# Replacing residues in a nanobody against a Kitasatospora sulfurtransferase

Target sulfurtransferase: TMNRKDSGTNIPAPNASSTVAATTRRWRVRFGQAAGHPVSTDRPAPAPAGDFTARPRPALLADRDAVAAALTDPATAVLDARSRARFTGAAPEPRPHLRPGHLPGSTSLPFTDLLTPDGRHYLPLPALRARLTSATAGRPHLVTTCGSGVTACILAFAAHLTGHPAPAVYDGSWSDWGRPETGLPAATGD

Starting nanobody: QVQLVESGGGSVQAGGSLRLSCAASGSTLSPDTMGWYRQAPGKQRELVAAISDDGYTRYADFVKGRFTISRDNAKNTVYLQMNSLKPEDTAVYYCKASIRTRGGRLTIYTYWGQGTQVTVSS

Structure prediction before any mutation:
């Protein structure tokens, strides 16, 4: 069960908790830019409004080298927030020079799977926990990726809400890894 | 600075078994993850198996249940039990250890052993 009573409603803005509010402010900088222009398949949820207090940030940033190590680490799940079609390579990337596919060893969890159908709210905590537990296979460490690092924050914040201690975000995401000149491995399909 | 010492390699006939060991020393920090990679001549180094300090495992597809990784946290030692060995398993096997740092950025430091030869004859 969740740390808090399941309300049966979408998870509200985290303005009631200073720790969550500090995390929300960091995520809100990323979400706020994306939420102001919500027309892509990687559209993030609107950032919640709330009382923000400066605090140690629970989320980490991961660079390319850390992500490469994480992909083979048995205690770490690497989750891709892009649409499943972009993950598998069935749909093109919005940026024309990027290869199709995903980081080998990562798992697809489109950020829309964590939101209400209208995209305005996170799912209730029990549903978030269930989806994250399934996608991570219960692994305690989490790295999130996407197209450019923006929608990966939606997964990281959801993980934070469900009690993950320090999800990491691959800021470069597919915009870094997916460039053909890097020579980094890419997988297609599931 | 972590130092890794592998042992247990050698020659065996196809169908045989070997048990590799790798002990980590030289640091006050216990490795978060330990594992085994292998490299055959002319090929790239590839994951065989890895295990975290709390017991999560990952195996390469080619293992197909033939190898078992285990770990003794008190000794900072990882083991690889290799059963049903095939000539294709012939390679230098390298121990790997990783330490995850804490802070505002995720950094994973990786350390490698010198390797131990495994030879499987027909």
């Amino acid at each position: 069960t969740m740390n808090r009573k399941d309300s049966g409603t979408n998870i509200p803005a985290p303005n009631a908790s200073s720790t969550v509010a500090a995390t929300t402010r960091r995520w809100r900088v990323r979400f706020g830019q994306a939420a102001g222009h919500p027309v892509s398949t990687d559209r993030p949820a609107p950032a919640p409004a709330g009382d923000f207090t400066a605090r140690p940030r629970p989320a980490l940033l991961a660079d390319r080298d850390a992500v490469a190590a994480a992909l083979t680490d048995p205690a770490t799940a690497v989750l891709d927030a892009r649409s499943r079609a972009r993950f598998t390579g069935a749909a093109p990337e919005p940026r024309p020079h990027l290869r199709p596919g995903h980081l080998p060893g990562s798992t697809s969890l489109p950020f829309t799977d964590l939101l209400t159908p209208d995209g305005r709210h996170y799912l209730p905590l029990p549903a978030l926990r269930a989806r994250l537990t399934s996608a991570t296979a219960g692994r305690p460490h989490l790295v999130t990726t996407c197209g450019s690092g923006v929608t990966a924050c939606i997964l990281a914040f959801a993980a934070h809400l469900t009690g993950h201690p320090a999800p990491a975000v691959y800021d470069g995401s597919w915009s870094d890894w997916g460039r053909p000149e890097t020579g980094l491995p890419a997988a297609t399909g599931d | 600075q972590v130092q890794l010492v592998e042992s247990g390699g050698g020659s065996v006939q196809a169908g045989g078994s070997l048990r590799l060991s790798c002990a980590a020393s030289g640091s006050t920090l216990s490795p978060d993850t330990m594992g085994w990679y292998r490299q055959a001549p002319g090929k790239q180094r590839e994951l065989v198996a890895a295990i975290s300090d709390d017991g999560y495992t990952r195996y390469a597809d080619f293992v197909k249940g033939r190898f078992t990784i285990s770990r003794d946290n008190a000794k900072n030692t990882v083991y690889l039990q290799m059963n049903s060995l095939k000539p294709e398993d012939t390679a230098v096997y390298y121990c790997k250890a990783s330490i995850r740092t804490r802070g505002g950025r995720l950094t994973i430091y990786t350390y490698w052993g010198q390797g131990t030869q495994v030879t499987v004859s027909s």

The target's site includes a helix bearing A66, A69 and T72, strand residues L60, L61, A62, H141 and A168, and loop segments D73–A75 and G138–P140. The binder's CDR2 faces these loops, while CDR3 reaches the helix and strands. Numbering is sequential along each chain, not by an antibody scheme.

All structures and outcomes are computed, with each effect inferred by comparing predicted interfaces rather than measured. Each design modifies the reference, the best binder so far. Replacements always belong to the binder.

## Design 1: I51T and Y56L

Problem: In CDR2, I51 grazes target P74. Y56 rests against target P74, A75, R139 and P140 and hydrogen-bonds to the G138 backbone. Does the binder bind better with these replacements?

Solution: No, predicted binding is far worse. T51 still grazes P74, but L56 keeps only P74 and A75. Losing hold of the G138–P140 loop is the likely cost, although I51T may contribute.

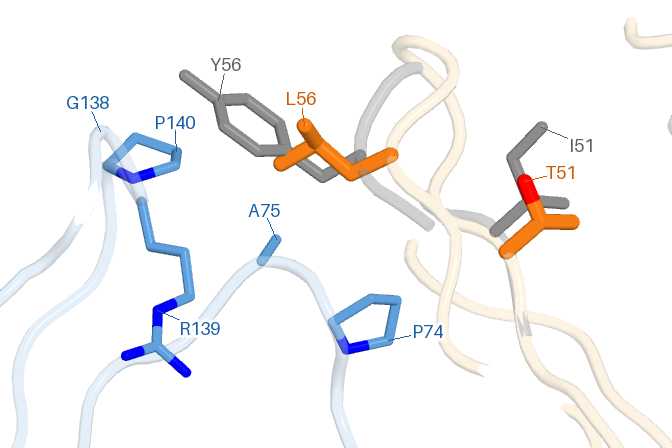
Y56L and I51T near target P74, A75 and G138–P140, with old side chains gray, new ones orange and target residues blue. Dashes in these pictures mark polar contacts in a single prediction; only those that persist from model to model count as bonds in the text.

## Design 2: S52D and L106Y

Problem: Binder S52 brushes target P74 and A75. In CDR3, L106 nestles among target L60, A62, A66 and A168, pairing backbones with L61. Are these replacements bad news for binding?

Solution: Yes, predicted binding suffers greatly, and the model cannot place the binder reliably. A larger, more polar side chain may suit the hydrophobic patch poorly, but either replacement could be responsible.

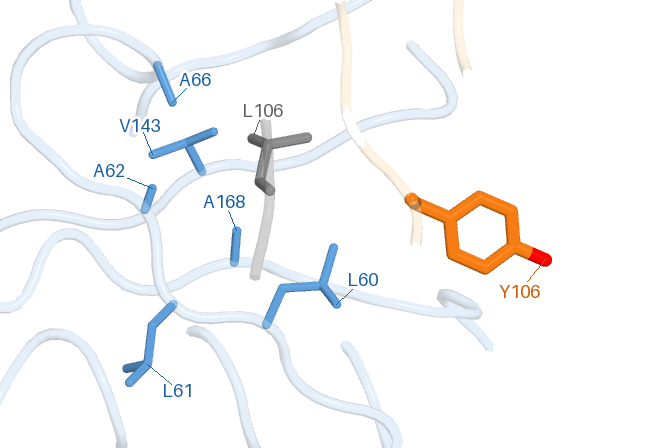
L106Y laid onto the earlier pose, near target L60, A62, A66 and A168.

## Design 3: S52K and Y56A

Problem: Binder S52 lies at the edge of target P74 and A75, while Y56 spans both target loops. Would these replacements change binding?

Solution: Yes, it is predicted to be far weaker, with no dependable pose. Alanine removes the ring, and lysine adds positive charge in the neighbourhood of target R139; both are plausible liabilities.

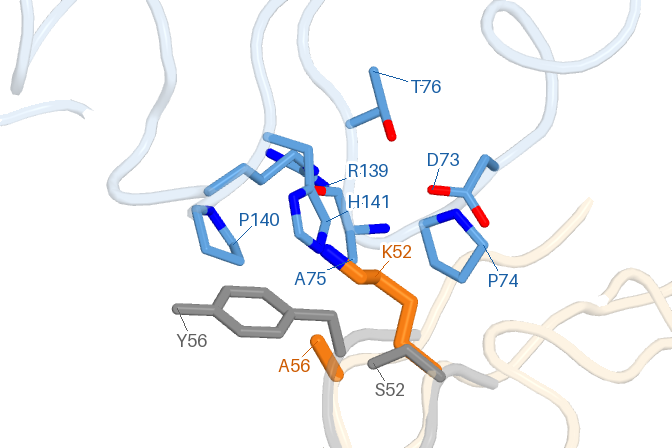
Y56A and S52K laid onto the earlier pose, near target P74, A75, R139 and P140.

## Design 4: R58M

Problem: In CDR2, R58 hydrogen-bonds to the target's L71 backbone, touches T72 and P74, and sits near R139. In which direction does methionine push binding?

Solution: Upward, in the prediction. M58 keeps only P74, which binder L47 now also touches. Binder K96 gains a hydrogen bond to the target's T72 backbone and R102 reaches L60, while Y37 loses T72, and T33 and Y56 leave P74. A neutral, hydrophobic side chain plausibly suits the proline and avoids repulsion from R139. This design becomes the reference.

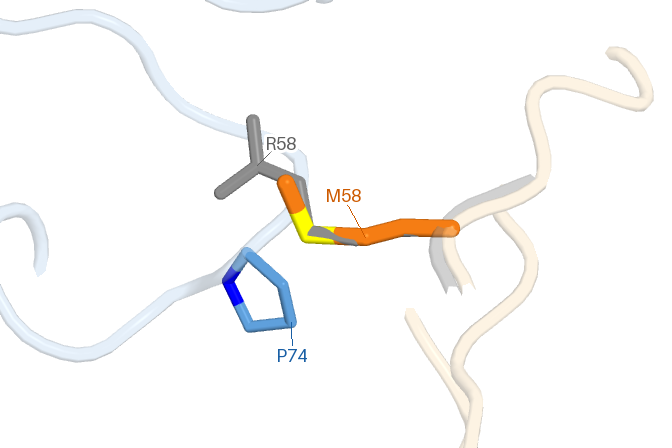
R58M beside target P74, with the old binder laid onto the new pose.

## Design 5: K96Y and L106W

Problem: In CDR3, K96 hydrogen-bonds to the target's T72 backbone, and L106 contacts target L60, A66 and A168. Does the pair improve binding?

Solution: No, modelled binding is far worse. Yet W106 reaches further, to target A70, T76 and V143, and Y96 hydrogen-bonds to D73. Binder T33 loses its hydrogen bond to D73, and R100 its salt bridge there. The bulky rings may disturb this polar network; more contact need not mean better fit.

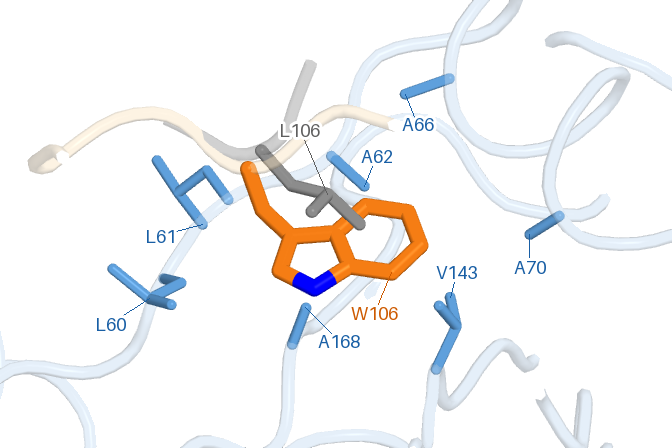
L106W among target L60, A62, A66, A70, V143 and A168.

## Design 6: Y56L

Problem: Binder Y56 now lies against target A75, G138, R139 and P140. Is leucine alone bad news here?

Solution: Yes, computed binding falls sharply. L56 only skims G138–P140, and the binder shifts. This isolates position 56: hydrophobicity appears insufficient without tyrosine's reach and flat ring.

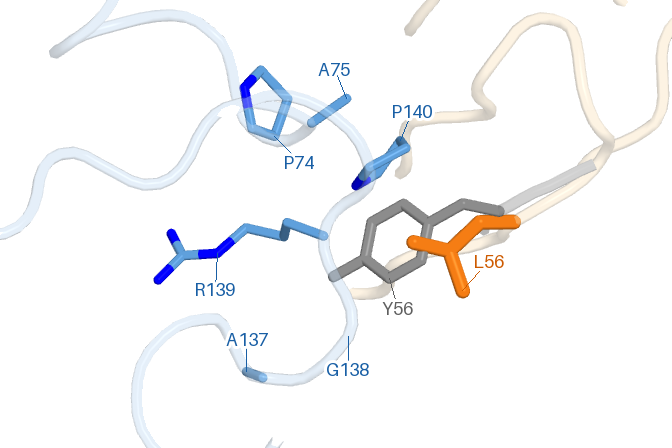
Y56L beside target A75 and G138–P140.

## Design 7: D32L and L106F

Problem: In CDR1, D32 just reaches target H141, while L106 occupies the patch around target L60. Would the binder bind any differently with these replacements?

Solution: Yes, far more weakly by prediction, and its placement is uncertain. Phenylalanine is hydrophobic but may be the wrong shape; the effect of D32L cannot be separated.

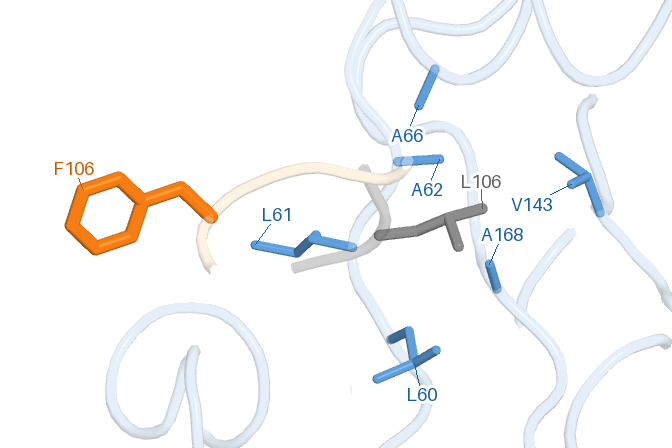
L106F laid onto the earlier pose, near target L60, A66 and A168.

## Design 8: D54I and L106V

Problem: In CDR2, D54 grazes target P140. Binder L106 touches target L60, A66 and A168. Which way does this pair push binding?

Solution: Steeply downward, the model predicts. The pose shifts, and I54 settles against P140. V106 retains L60 and the L61 backbone bond but loses both alanines, suggesting valine is too short.

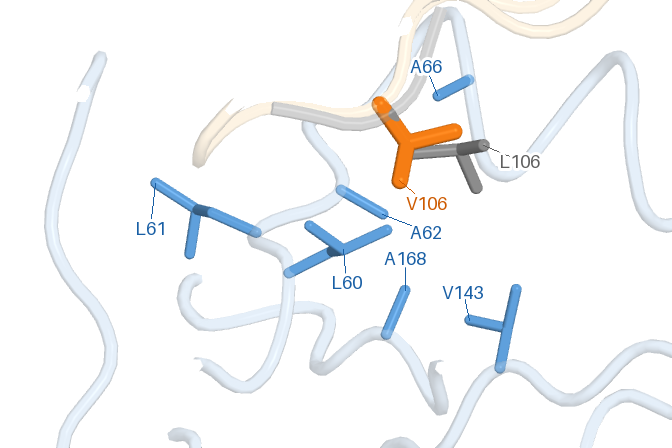
L106V near target L60, L61, A66 and A168.

## Design 9: T101K

Problem: In CDR3, T101 makes no lasting target contact. Does lysine improve binding?

Solution: No, predicted binding is about the same. K101 also stays clear of the target, which probably explains the tolerance, although binder L106 loses contact with target A66. The reference stands.

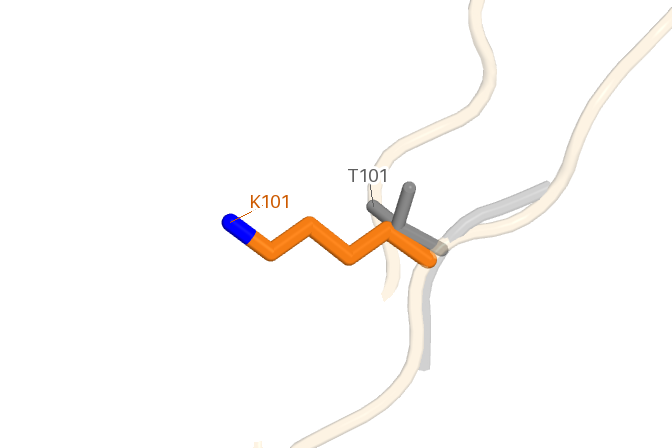
T101K, with no target residue close enough to draw.

## Design 10: Y56R and L106Y

Problem: Binder Y56 covers target A75 and G138–P140, and L106 both touches target L60 and pairs backbones with L61. Are these replacements bad news?

Solution: Yes, modelled binding suffers badly. R56 hydrogen-bonds to the G138 backbone but loses the ring's packing. Y106 moves to A62, V143 and A168, and both it and binder G104 lose their backbone bonds to L61. Weakening both anchors probably outweighs the new contacts.

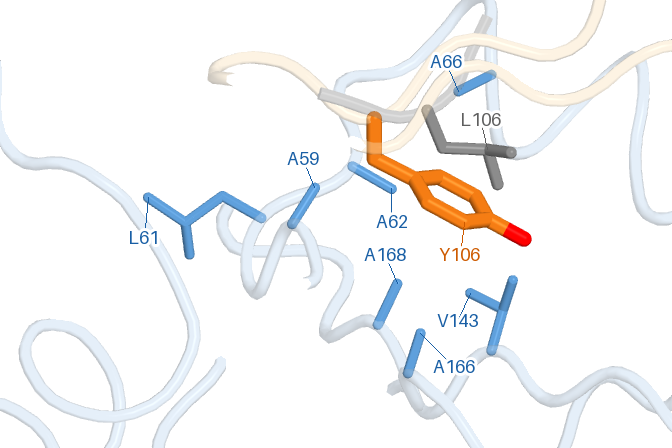
L106Y near target L61, A62, V143 and A168.

## Design 11: G103F and G104D

Problem: In CDR3, G103 has no stable target contact, while G104 pairs backbones with target L61. Would replacing both alter binding?

Solution: Yes, it is expected to be much weaker, and no reliable pose emerges. Glycine permits backbone angles that other residues resist, so the loop may need one or both.

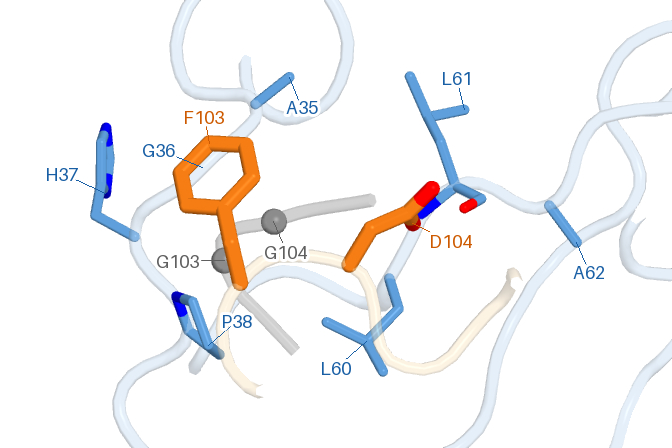
G104D and G103F laid onto the earlier pose, near target A35–P38 and L60–A62.

## Design 12: M58R and R102E

Problem: Binder M58 touches target P74, and R102 in CDR3 touches target L60. In which direction do these replacements push binding?

Solution: Nowhere; predicted binding roughly stays put. The pose shifts, R58 regains target L71 and T72, and E102 grazes A166. Binder R100 loses its salt bridge to target D73. Given Design 4, R102E may offset the returning arginine, or methionine's advantage may depend on the pose. The reference keeps M58 and R102.

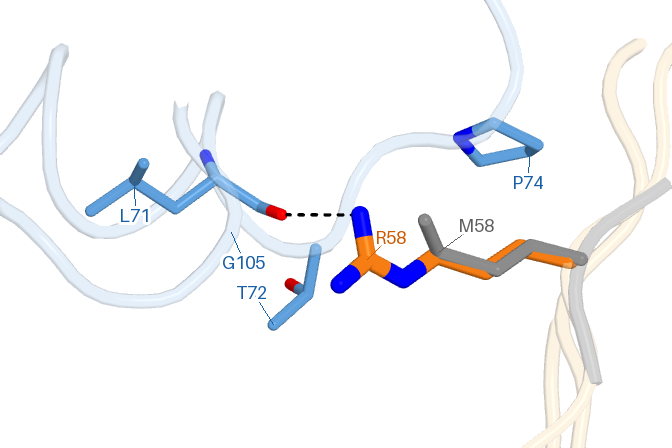
M58R near target L71, T72 and P74, with the old binder laid onto the new pose.

## Design 13: T57I and T107I

Problem: Neither T57 in CDR2 nor T107 in CDR3 touches the target consistently. Does the binder bind better with two isoleucines?

Solution: Yes, better, as modelled. Neither isoleucine makes a lasting contact, while binder T33 loses its hydrogen bond to target D73 and R102 leaves target L60. The contacts do not explain the gain. Both replacements join the reference.

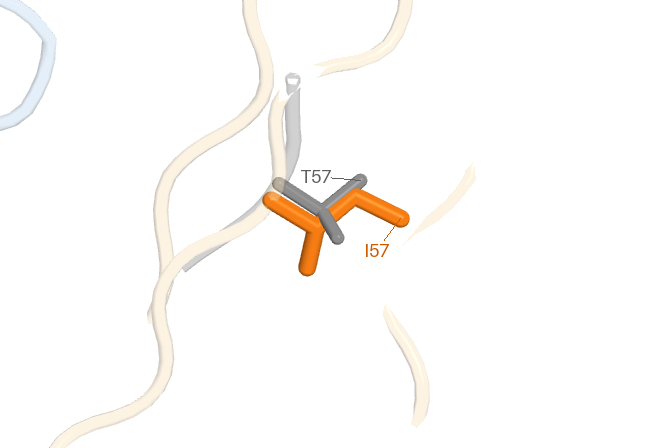
T57I, with no target residue close enough to draw.

## Design 14: S52R and Y56M

Problem: Binder S52 skims target A75 and P140, where Y56 also rests. Is this pair bad news for binding?

Solution: Yes, predicted binding drops heavily, without a trustworthy pose. Flexible methionine probably cannot match the ring, and arginine may crowd the space that serine occupied.

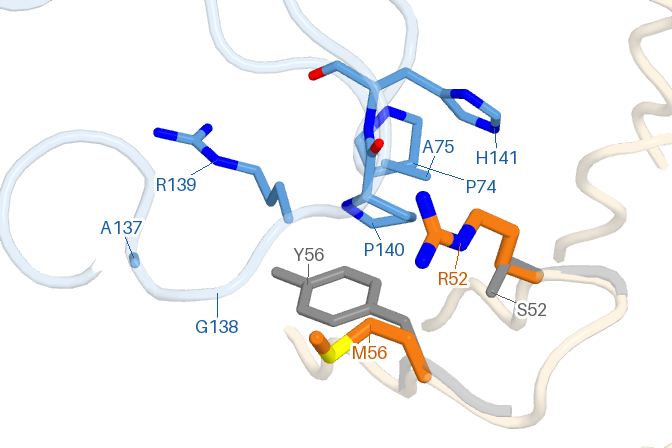
Y56M and S52R laid onto the earlier pose, near target A75 and G138–P140.

## Design 15: A50G and Y56T

Problem: In CDR2, A50 contacts target P74, while Y56 bridges target A75 and G138–P140. Would smaller residues make a difference?

Solution: Yes, the binder is predicted to bind more weakly. G50 hardly reaches P74, and T56 keeps only P140. Binder T33 gains contacts with target D73 and P74, perhaps cushioning the loss.

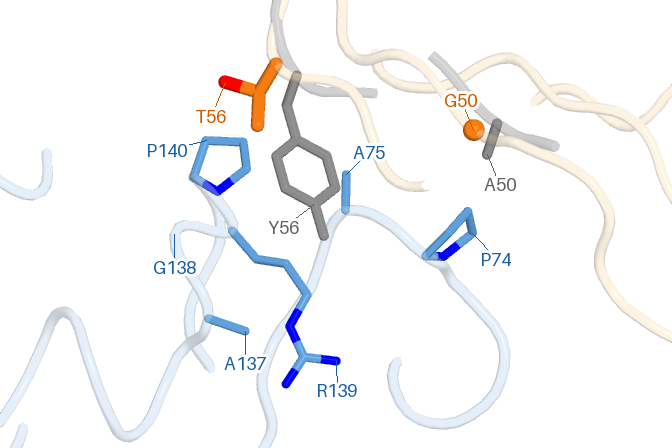
Y56T and A50G near target P74, A75 and G138–P140.

## Design 16: T33L and Y56Q

Problem: T33 in CDR1 touches target A75, as does binder Y56 alongside its hold on G138–P140. Which way do these replacements push binding?

Solution: Far downward in the model, which finds no convincing pose. Glutamine lacks the aromatic face, and leucine lacks the hydroxyl that can bond to target D73. Either could matter.

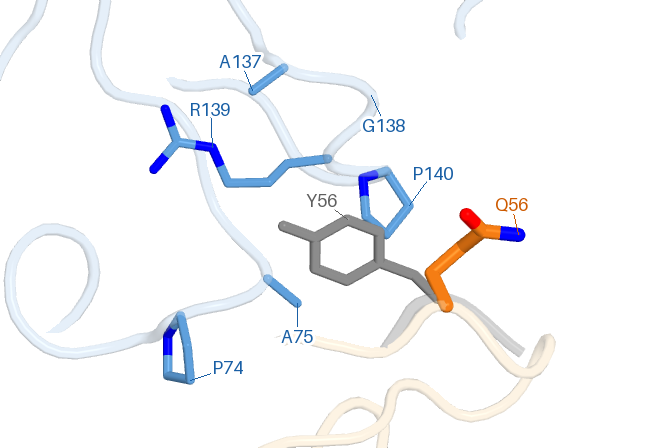
Y56Q laid onto the earlier pose, near target A75 and G138–P140.

## Design 17: D32S and T110Q

Problem: Binder D32 brushes target H141, and T110 in CDR3 has no persistent target contact. Does this pair improve binding?

Solution: Yes, predicted binding is better. S32 still brushes H141, while Q110 rests on target A69 and hydrogen-bonds to its backbone and to T72. Binder T33 and S98 gain hydrogen bonds to target D73 as R100 loses its salt bridge. Glutamine's longer reach is a plausible cause, but D32S may help too. Both replacements are kept.

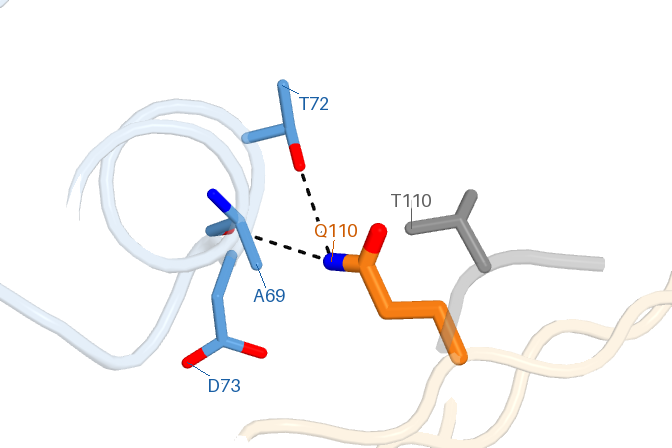
T110Q beside target A69, T72 and D73.

## What this target wants from a binder

Design 17 is the best overall, carrying D32S, T57I, R58M, T107I and T110Q. It is predicted to bind far better than the start, with a confidently modelled interface.

Final nanobody: QVQLVESGGGSVQAGGSLRLSCAASGSTLSPSTMGWYRQAPGKQRELVAAISDDGYIMYADFVKGRFTISRDNAKNTVYLQMNSLKPEDTAVYYCKASIRTRGGRLIIYQYWGQGTQVTVSS

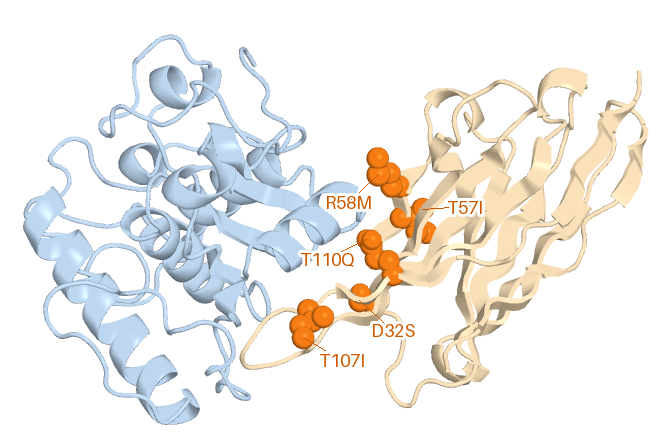
The final complex, with the target pale blue, the binder pale orange and side chains that differ from the start as orange spheres.

The predictions favor tyrosine at binder position 56, across target A75 and G138–P140, and leucine at 106, against target L60, A62, A66 and A168. Every design replacing either fares worse, although only Y56L is tested alone. Binder G104 and L106 also pair backbones with target L61.

Around target P74, the favored binder residues are nonpolar: L47, A50 and M58. Target A69, T72 and D73 are met by hydrogen-bonding partners in binder Q110, K96, T33 and S98. Binder I108 covers target A69 and A70, and the isoleucines at 57 and 107 help as a pair for unclear reasons.

The predictions argue against losing the ring at 56 and, less directly, against aromatic or shorter residues at 106, charged residues at 52, and replacing both CDR3 glycines.